# Designing a minibinder for a phasin domain-containing protein

The target is a phasin domain-containing protein: MNKATTDKTKQQFESVFVSPMRSYTLTALDYYDQLFSAQLDAARAYSDMAITQARTWLDVKDPDSFKKAMESQQKTASDFMERMKGDTEKVTSISKSFAEDSQKQVEETTKKAVETAKQ

The starting minibinder: SEEEEDDEEQEEALRRLVRRALTAPSTLFANTILAVKAIQAKIAASGGGDGDEGLEEFNALMESFVQQFNQINQELLEDLLEILQ

Backbone model:
């Protein structure tokens, strides 16, 4: 009786507290990975655009090539702005999804704990 | 001779212009990248709660970038035309 009761209490503690905490931690690590990966991809893209733009000026030898470099620079700046806007929106979306999922998991865990306590 | 001296002055002016054309936009891009990354990090740290404020800050940064970028290009073009007469 005492051993069977102790095992049941231990199992309820694991199911109500340990398992949801592990699940929350794995969910949080997944969202952190998504945020970090998005920021690394963005930094790589920004660096590539900056290097490509800088290289444009190395080939300038005359007024015609100077004009072409200025036109290429204008396109690079436009692409740069569009990419930065998309990446900022992506980071915002990932962060908002994590906040929403975290709130939902906290509410579910709280409900379980309350119902178990009533038993 | 005066022609050789004028050619040397023009060549020196062109070298300075190309050096500035290489470095000024790159500096603007680098500073803008750092500022954008700071905004993205603030959004990530807030858990998305500052989304509207972060986007407003981003839009202000983009307006500043466009203004500075256009100023750089205008100055480079004006200086080139002055060198070439």

Every structure and outcome here is a computed prediction, and none has been measured.

## Thr32Tyr

Will Thr32Tyr let the binder engage the target more strongly? No, the prediction is much weaker binding. Thr32, on the binder's first helix, rests against the target's Phe80 and Met84, while tyrosine finds no lasting contact. The ring is probably too large for the space threonine fills.

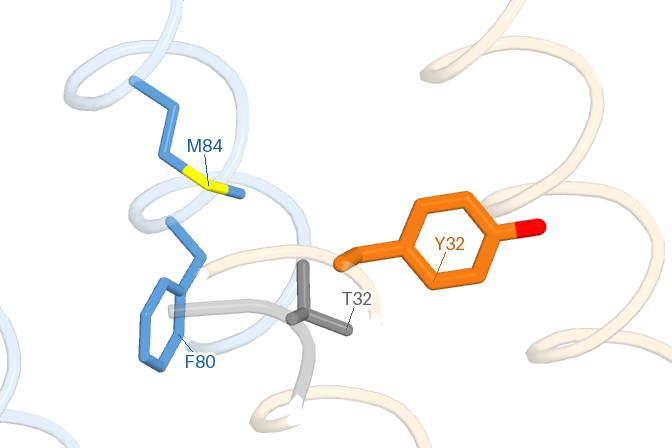
Thr32Tyr beside the target's Phe80 and Met84, with the old side chain gray, the new one orange and target residues blue. Dashes in these pictures mark polar contacts in a single prediction; some don't hold up in repeat predictions, and the text doesn't count them.

## Phe58Tyr + Val66Met

What happens to binding in the Phe58Tyr + Val66Met variant? It likely falls sharply. On the binder's second helix, Phe58 lies against the target's Met84, Lys85 and Thr88. Tyrosine adds hydrogen bonds to the target's backbone at Met81 and Lys85 but loses Thr88. The binder's Met66 touches the target's Met81, as valine does. Either substitution could be responsible, and the added hydrogen bonds do not rescue the pair.

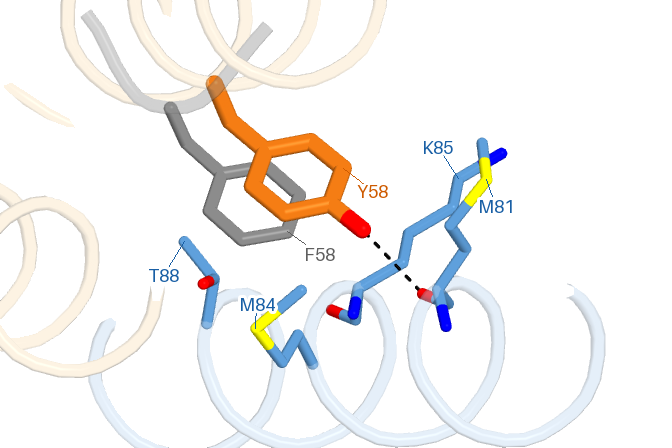
Phe58Tyr with the target's Met81, Met84, Lys85 and Thr88.

## Ala41Val

Should we worry that Ala41Val might wreck binding? No, it is predicted to leave binding about the same. Alanine and valine both only graze the target's Gln39, so the extra bulk seems to matter little at this edge of the interface.

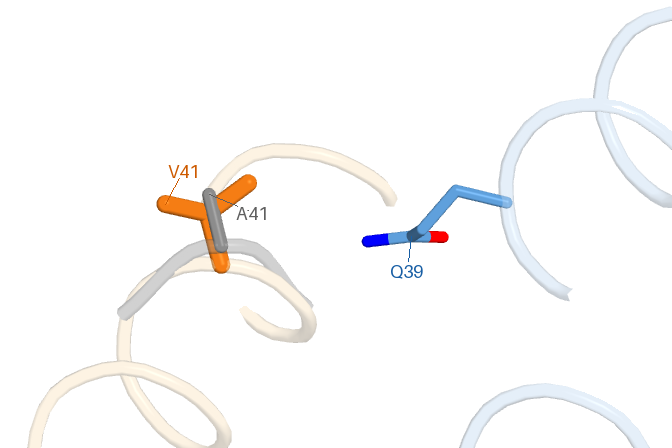
Ala41Val near the target's Gln39.

## Gln40Lys

Will Gln40Lys give the binder a firmer hold? No, the modelled hold is weaker. Gln40, on the first helix, hydrogen-bonds to the target's Tyr46 and Thr88. Lysine still touches Thr88 and reaches Val91, but it bonds to the target's Gln39 instead. A neutral amide, able to both donate and accept hydrogen bonds, may suit this partly greasy site better than a charged amine.

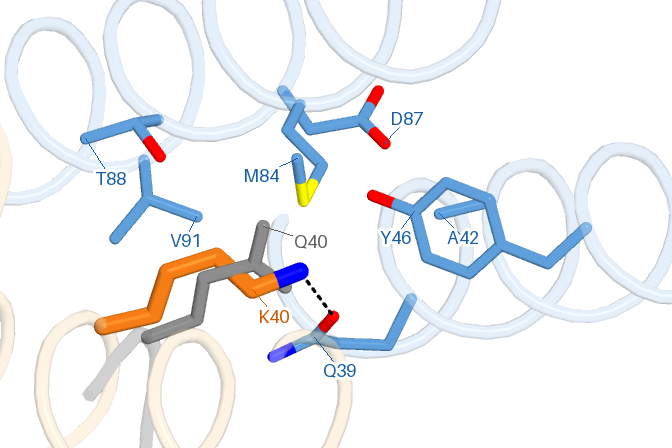
Gln40Lys among the target's Gln39, Tyr46, Thr88 and Val91.

## Met62Leu + Phe65Met

What does Met62Leu + Phe65Met do to binding? It likely drops a long way. The binder's Met62 lies against the target's Met81 and Met84, whereas leucine only brushes Met84. The binder's Phe65 covers the target's Ala77, Phe80 and Met81, and methionine keeps just Met81. Thinner hydrophobic contact plausibly explains the loss, though the blame cannot be divided.

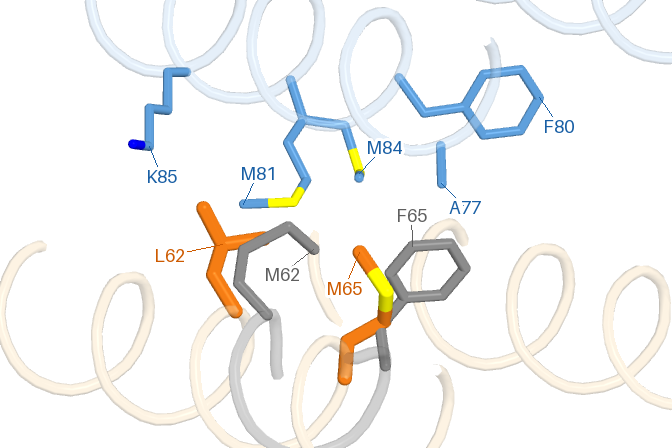
Met62Leu + Phe65Met facing the target's Ala77, Phe80, Met81 and Met84.

## Leu22Ile

Is Leu22Ile a threat to binding? No, predicted binding hardly moves. Leu22, on the first helix, meets the target's Ala54 and Trp57. Isoleucine gives up Ala54 but keeps Trp57, suggesting that the Ala54 contact is dispensable.

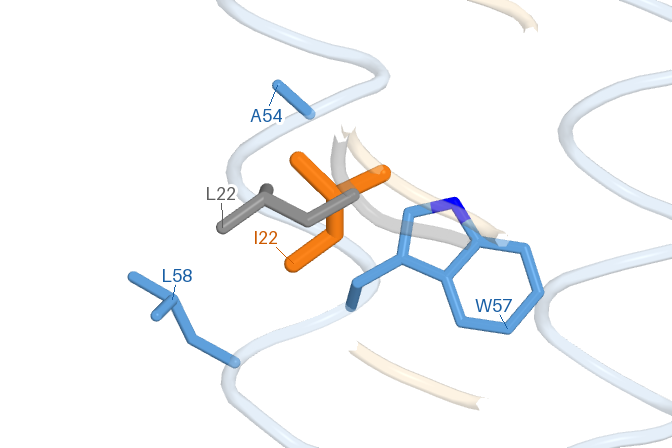
Leu22Ile beside the target's Ala54 and Trp57.

## Leu77Met

Will Leu77Met make the binder grip more strongly? No, the computed grip is about as strong. On the second helix, leucine scarcely reaches the target's Met70, while the longer methionine settles against it. Here a closer contact brings no clear gain.

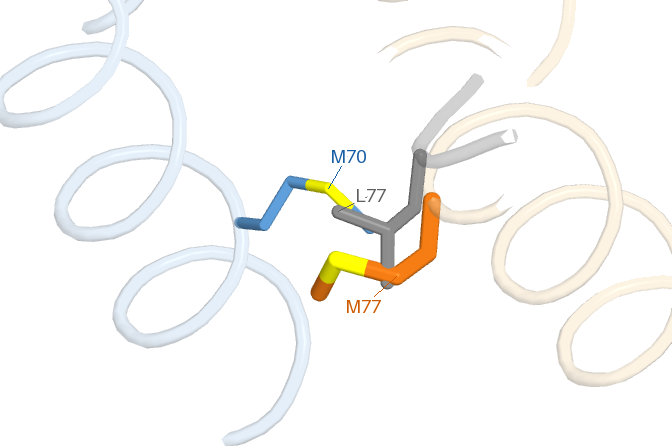
Leu77Met next to the target's Met70.

## Leu22Ser + Phe65Tyr

What happens to binding with Leu22Ser + Phe65Tyr? It likely stays put. The binder's Ser22, like isoleucine, loses the target's Ala54 and still meets Trp57. The binder's Tyr65 preserves phenylalanine's contacts with the target's Ala77, Phe80 and Met81. Unless the effects cancel, position 22 is forgiving and position 65 accepts either ring.

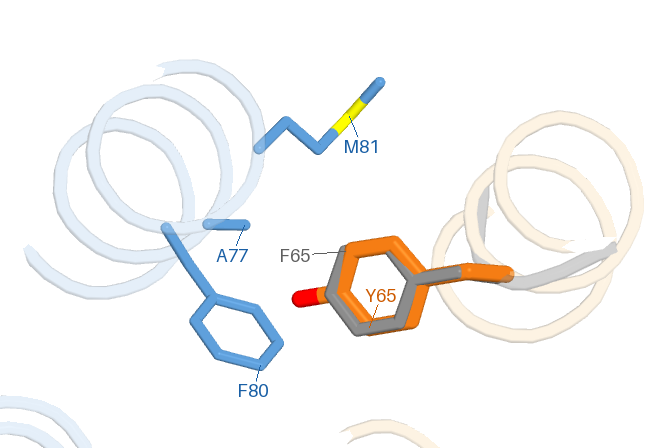
Phe65Tyr against the target's Ala77, Phe80 and Met81.

## Phe58Gln

Should we worry about Phe58Gln? Yes, binding is predicted to worsen. Glutamine hydrogen-bonds to the target's Thr88 and the backbone of Met84, but gives up the ring's snug fit against Met84 and Lys85. As in the design containing Tyr58, new hydrogen bonds accompany a poorer result, which suggests that nonpolar coverage matters more here.

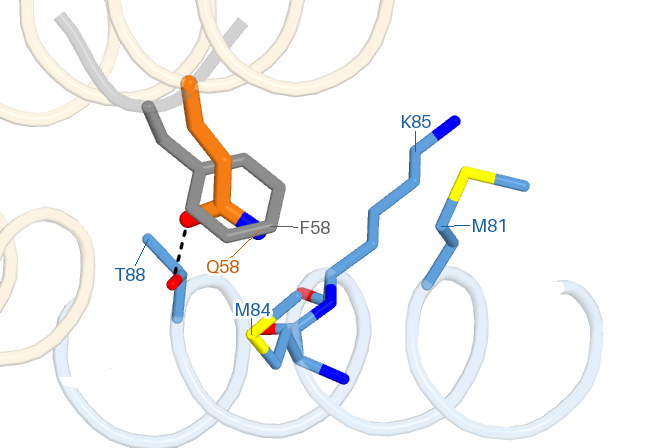
Phe58Gln with the target's Met84, Lys85 and Thr88.

## Ala44Arg + Leu80Ile

Will Ala44Arg + Leu80Ile strengthen the interaction? No, it is expected to weaken. The binder's Arg44 keeps alanine's contact with the target's Leu35 and adds Val91, while the binder's Ile80 meets the target's Phe66 just as leucine does. These contacts do not explain the decline, and either substitution could cause it.

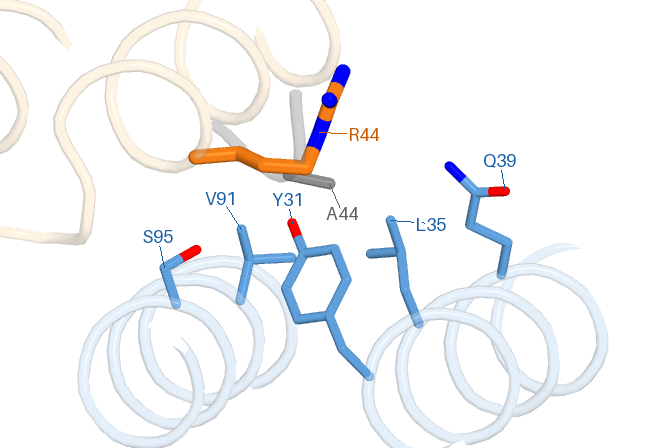
Ala44Arg near the target's Leu35 and Val91.

## Phe29Leu + Phe65Gln

How does binding respond to Phe29Leu + Phe65Gln? It likely goes down steeply. Phe29, on the binder's first helix, spans the target's Gln53, Ala77 and Phe80, but leucine retains only Phe80. The binder's Gln65 makes no stable contact. Removing both rings from the same patch probably leaves it poorly covered, though their separate contributions are unresolved.

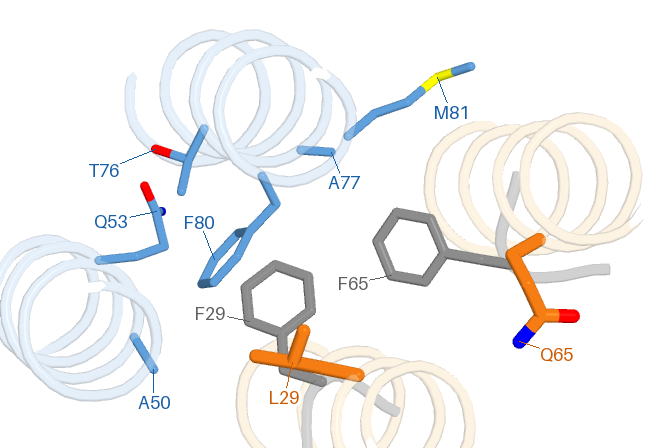
Phe29Leu + Phe65Gln around the target's Gln53, Ala77, Phe80 and Met81.

## Val18Ser + Val36Glu

Could Val18Ser + Val36Glu wreck binding? Yes, the prediction is far worse. In the template, still the starting design, Val18 skims the target's Trp57 and Val36 sits against its Met84. The variant cannot be placed reliably on the target, so its contacts are unknown. A charge beside Met84 is a plausible problem, but the serine may also contribute.

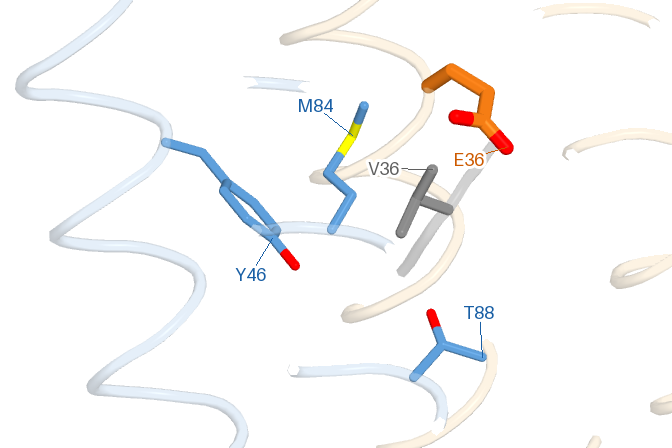
Val36Glu, with the variant laid onto the template's pose, near the target's Tyr46, Met84 and Thr88.

## Asn73Gly

Will Asn73Gly help the binder engage more strongly? No, predicted binding is much weaker. Asn73 leans on the target's Met70, which glycine hardly touches. Glycine also favors helices poorly, so it may loosen the binder's second helix as well as removing a contact.

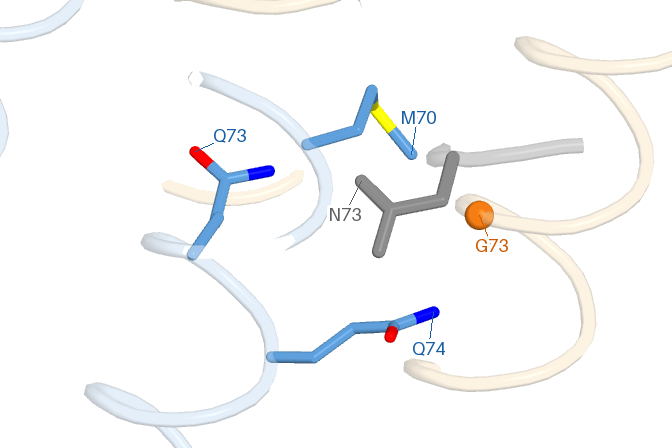
Asn73Gly beside the target's Met70, Gln73 and Gln74.

## Met62Ile

What happens to binding in the Met62Ile variant? It likely goes up, and this design becomes the template. Isoleucine stays against the target's Met84 and lets go of Met81. Elsewhere, the binder's Val36 gains the target's Tyr46 and the backbone of its Ala44 hydrogen-bonds to the target's Ser95, while its Gln40 no longer nestles against Thr88.

The compact, branched side chain may let the helices seat differently. The earlier Leu62 came paired with another substitution, so it offers no clean comparison.

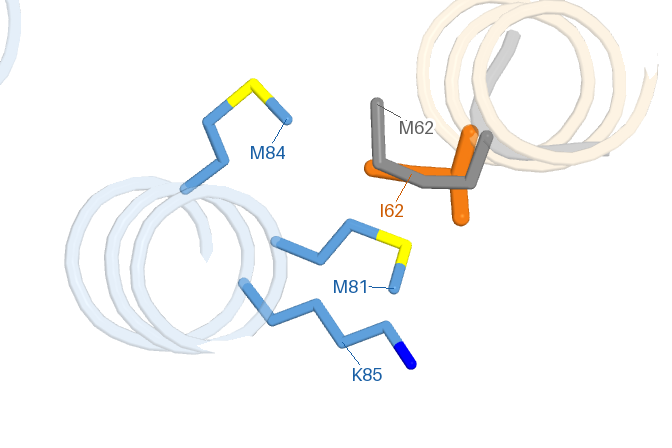
Met62Ile with the target's Met81, Met84 and Lys85.

## Phe29Glu

Is Phe29Glu cause for concern? Yes, binding is predicted to be far weaker than the new template's. Phenylalanine here touches the target's Gln53, Thr76, Ala77 and Phe80, and glutamate keeps only Phe80. Nearby binder residues also lose hydrogen bonds to the target's Trp57 and Gln53. Together with the Leu29 design, this suggests a need for a broad hydrophobic ring, with charge perhaps adding a further penalty.

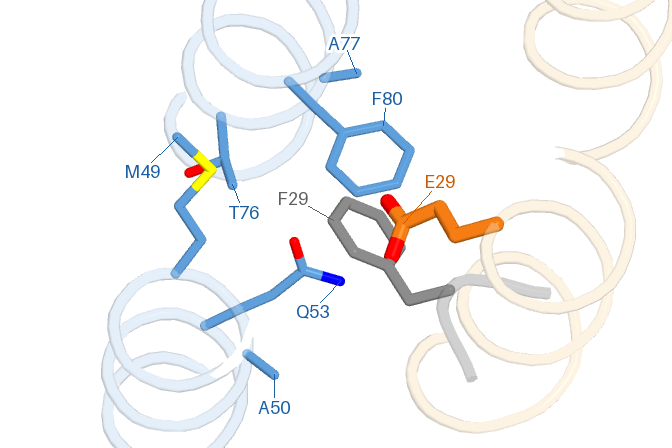
Phe29Glu facing the target's Gln53, Thr76, Ala77 and Phe80.

## Pro25Tyr + Leu84Ile

Will Pro25Tyr + Leu84Ile let the binder engage more strongly? Yes, the prediction improves, and both substitutions join Ile62 in the template. The binder's Tyr25 keeps proline's contact with the target's Gln73 and adds Trp57. The binder's Ile84 meets the target's Pro63, as leucine does.

The binder's Leu14 and Val18 also gain contact with the target's Phe66 and Trp57, respectively, although the hydrogen bonds to Trp57 and Gln53 disappear. Adding a ring and removing a proline from the first helix could both help, but neither substitution is tested alone.

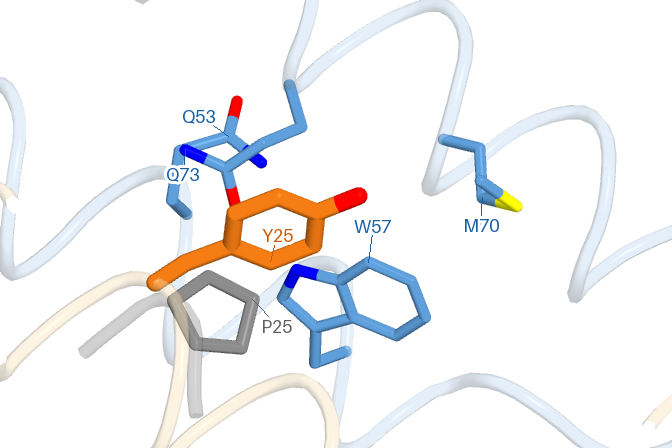
Pro25Tyr among the target's Gln53, Trp57, Met70 and Gln73.

## What this target wants

The best design carries Pro25Tyr + Met62Ile + Leu84Ile. It has a confidently modelled interface and is predicted to bind far better than the start.

Its sequence: SEEEEDDEEQEEALRRLVRRALTAYSTLFANTILAVKAIQAKIAASGGGDGDEGLEEFNALIESFVQQFNQINQELLEDLLEIIQ

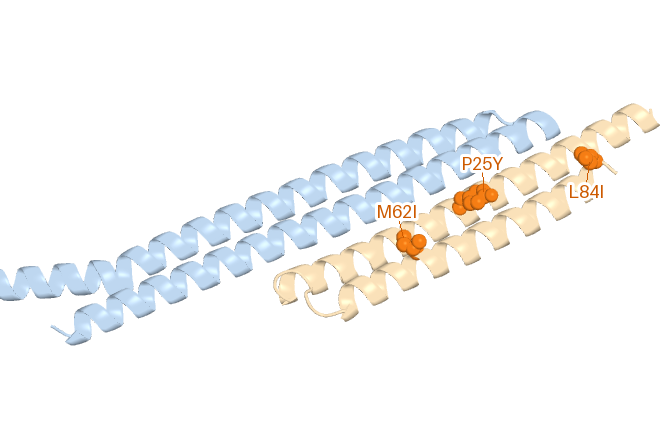
The final complex, with the target pale blue, the binder pale orange and side chains that differ from the start as orange spheres.

The predictions favor a long, mostly hydrophobic face built from both binder helices. At its center, binder positions 29 and 65 favor rings over the target's Ala77 and Phe80: phenylalanine at 29, and phenylalanine or apparently tyrosine at 65. Around the target's Met81, Met84 and Thr88, the preferred binder residues are a small Thr32, a branched Ile62, Phe58 and a neutral Gln40.

Toward the other end, the best design sets Tyr25 against the target's Trp57 and Asn73 against its Met70, with aliphatic side chains around its Pro63 and Phe66. Binder positions 22, 41 and 77 tolerate the changes tried.

The predictions argue against bulk at binder position 32, glycine at 73, and charge at 29, 40 and possibly 36. They also discourage trading a well-seated ring for hydrogen bonds.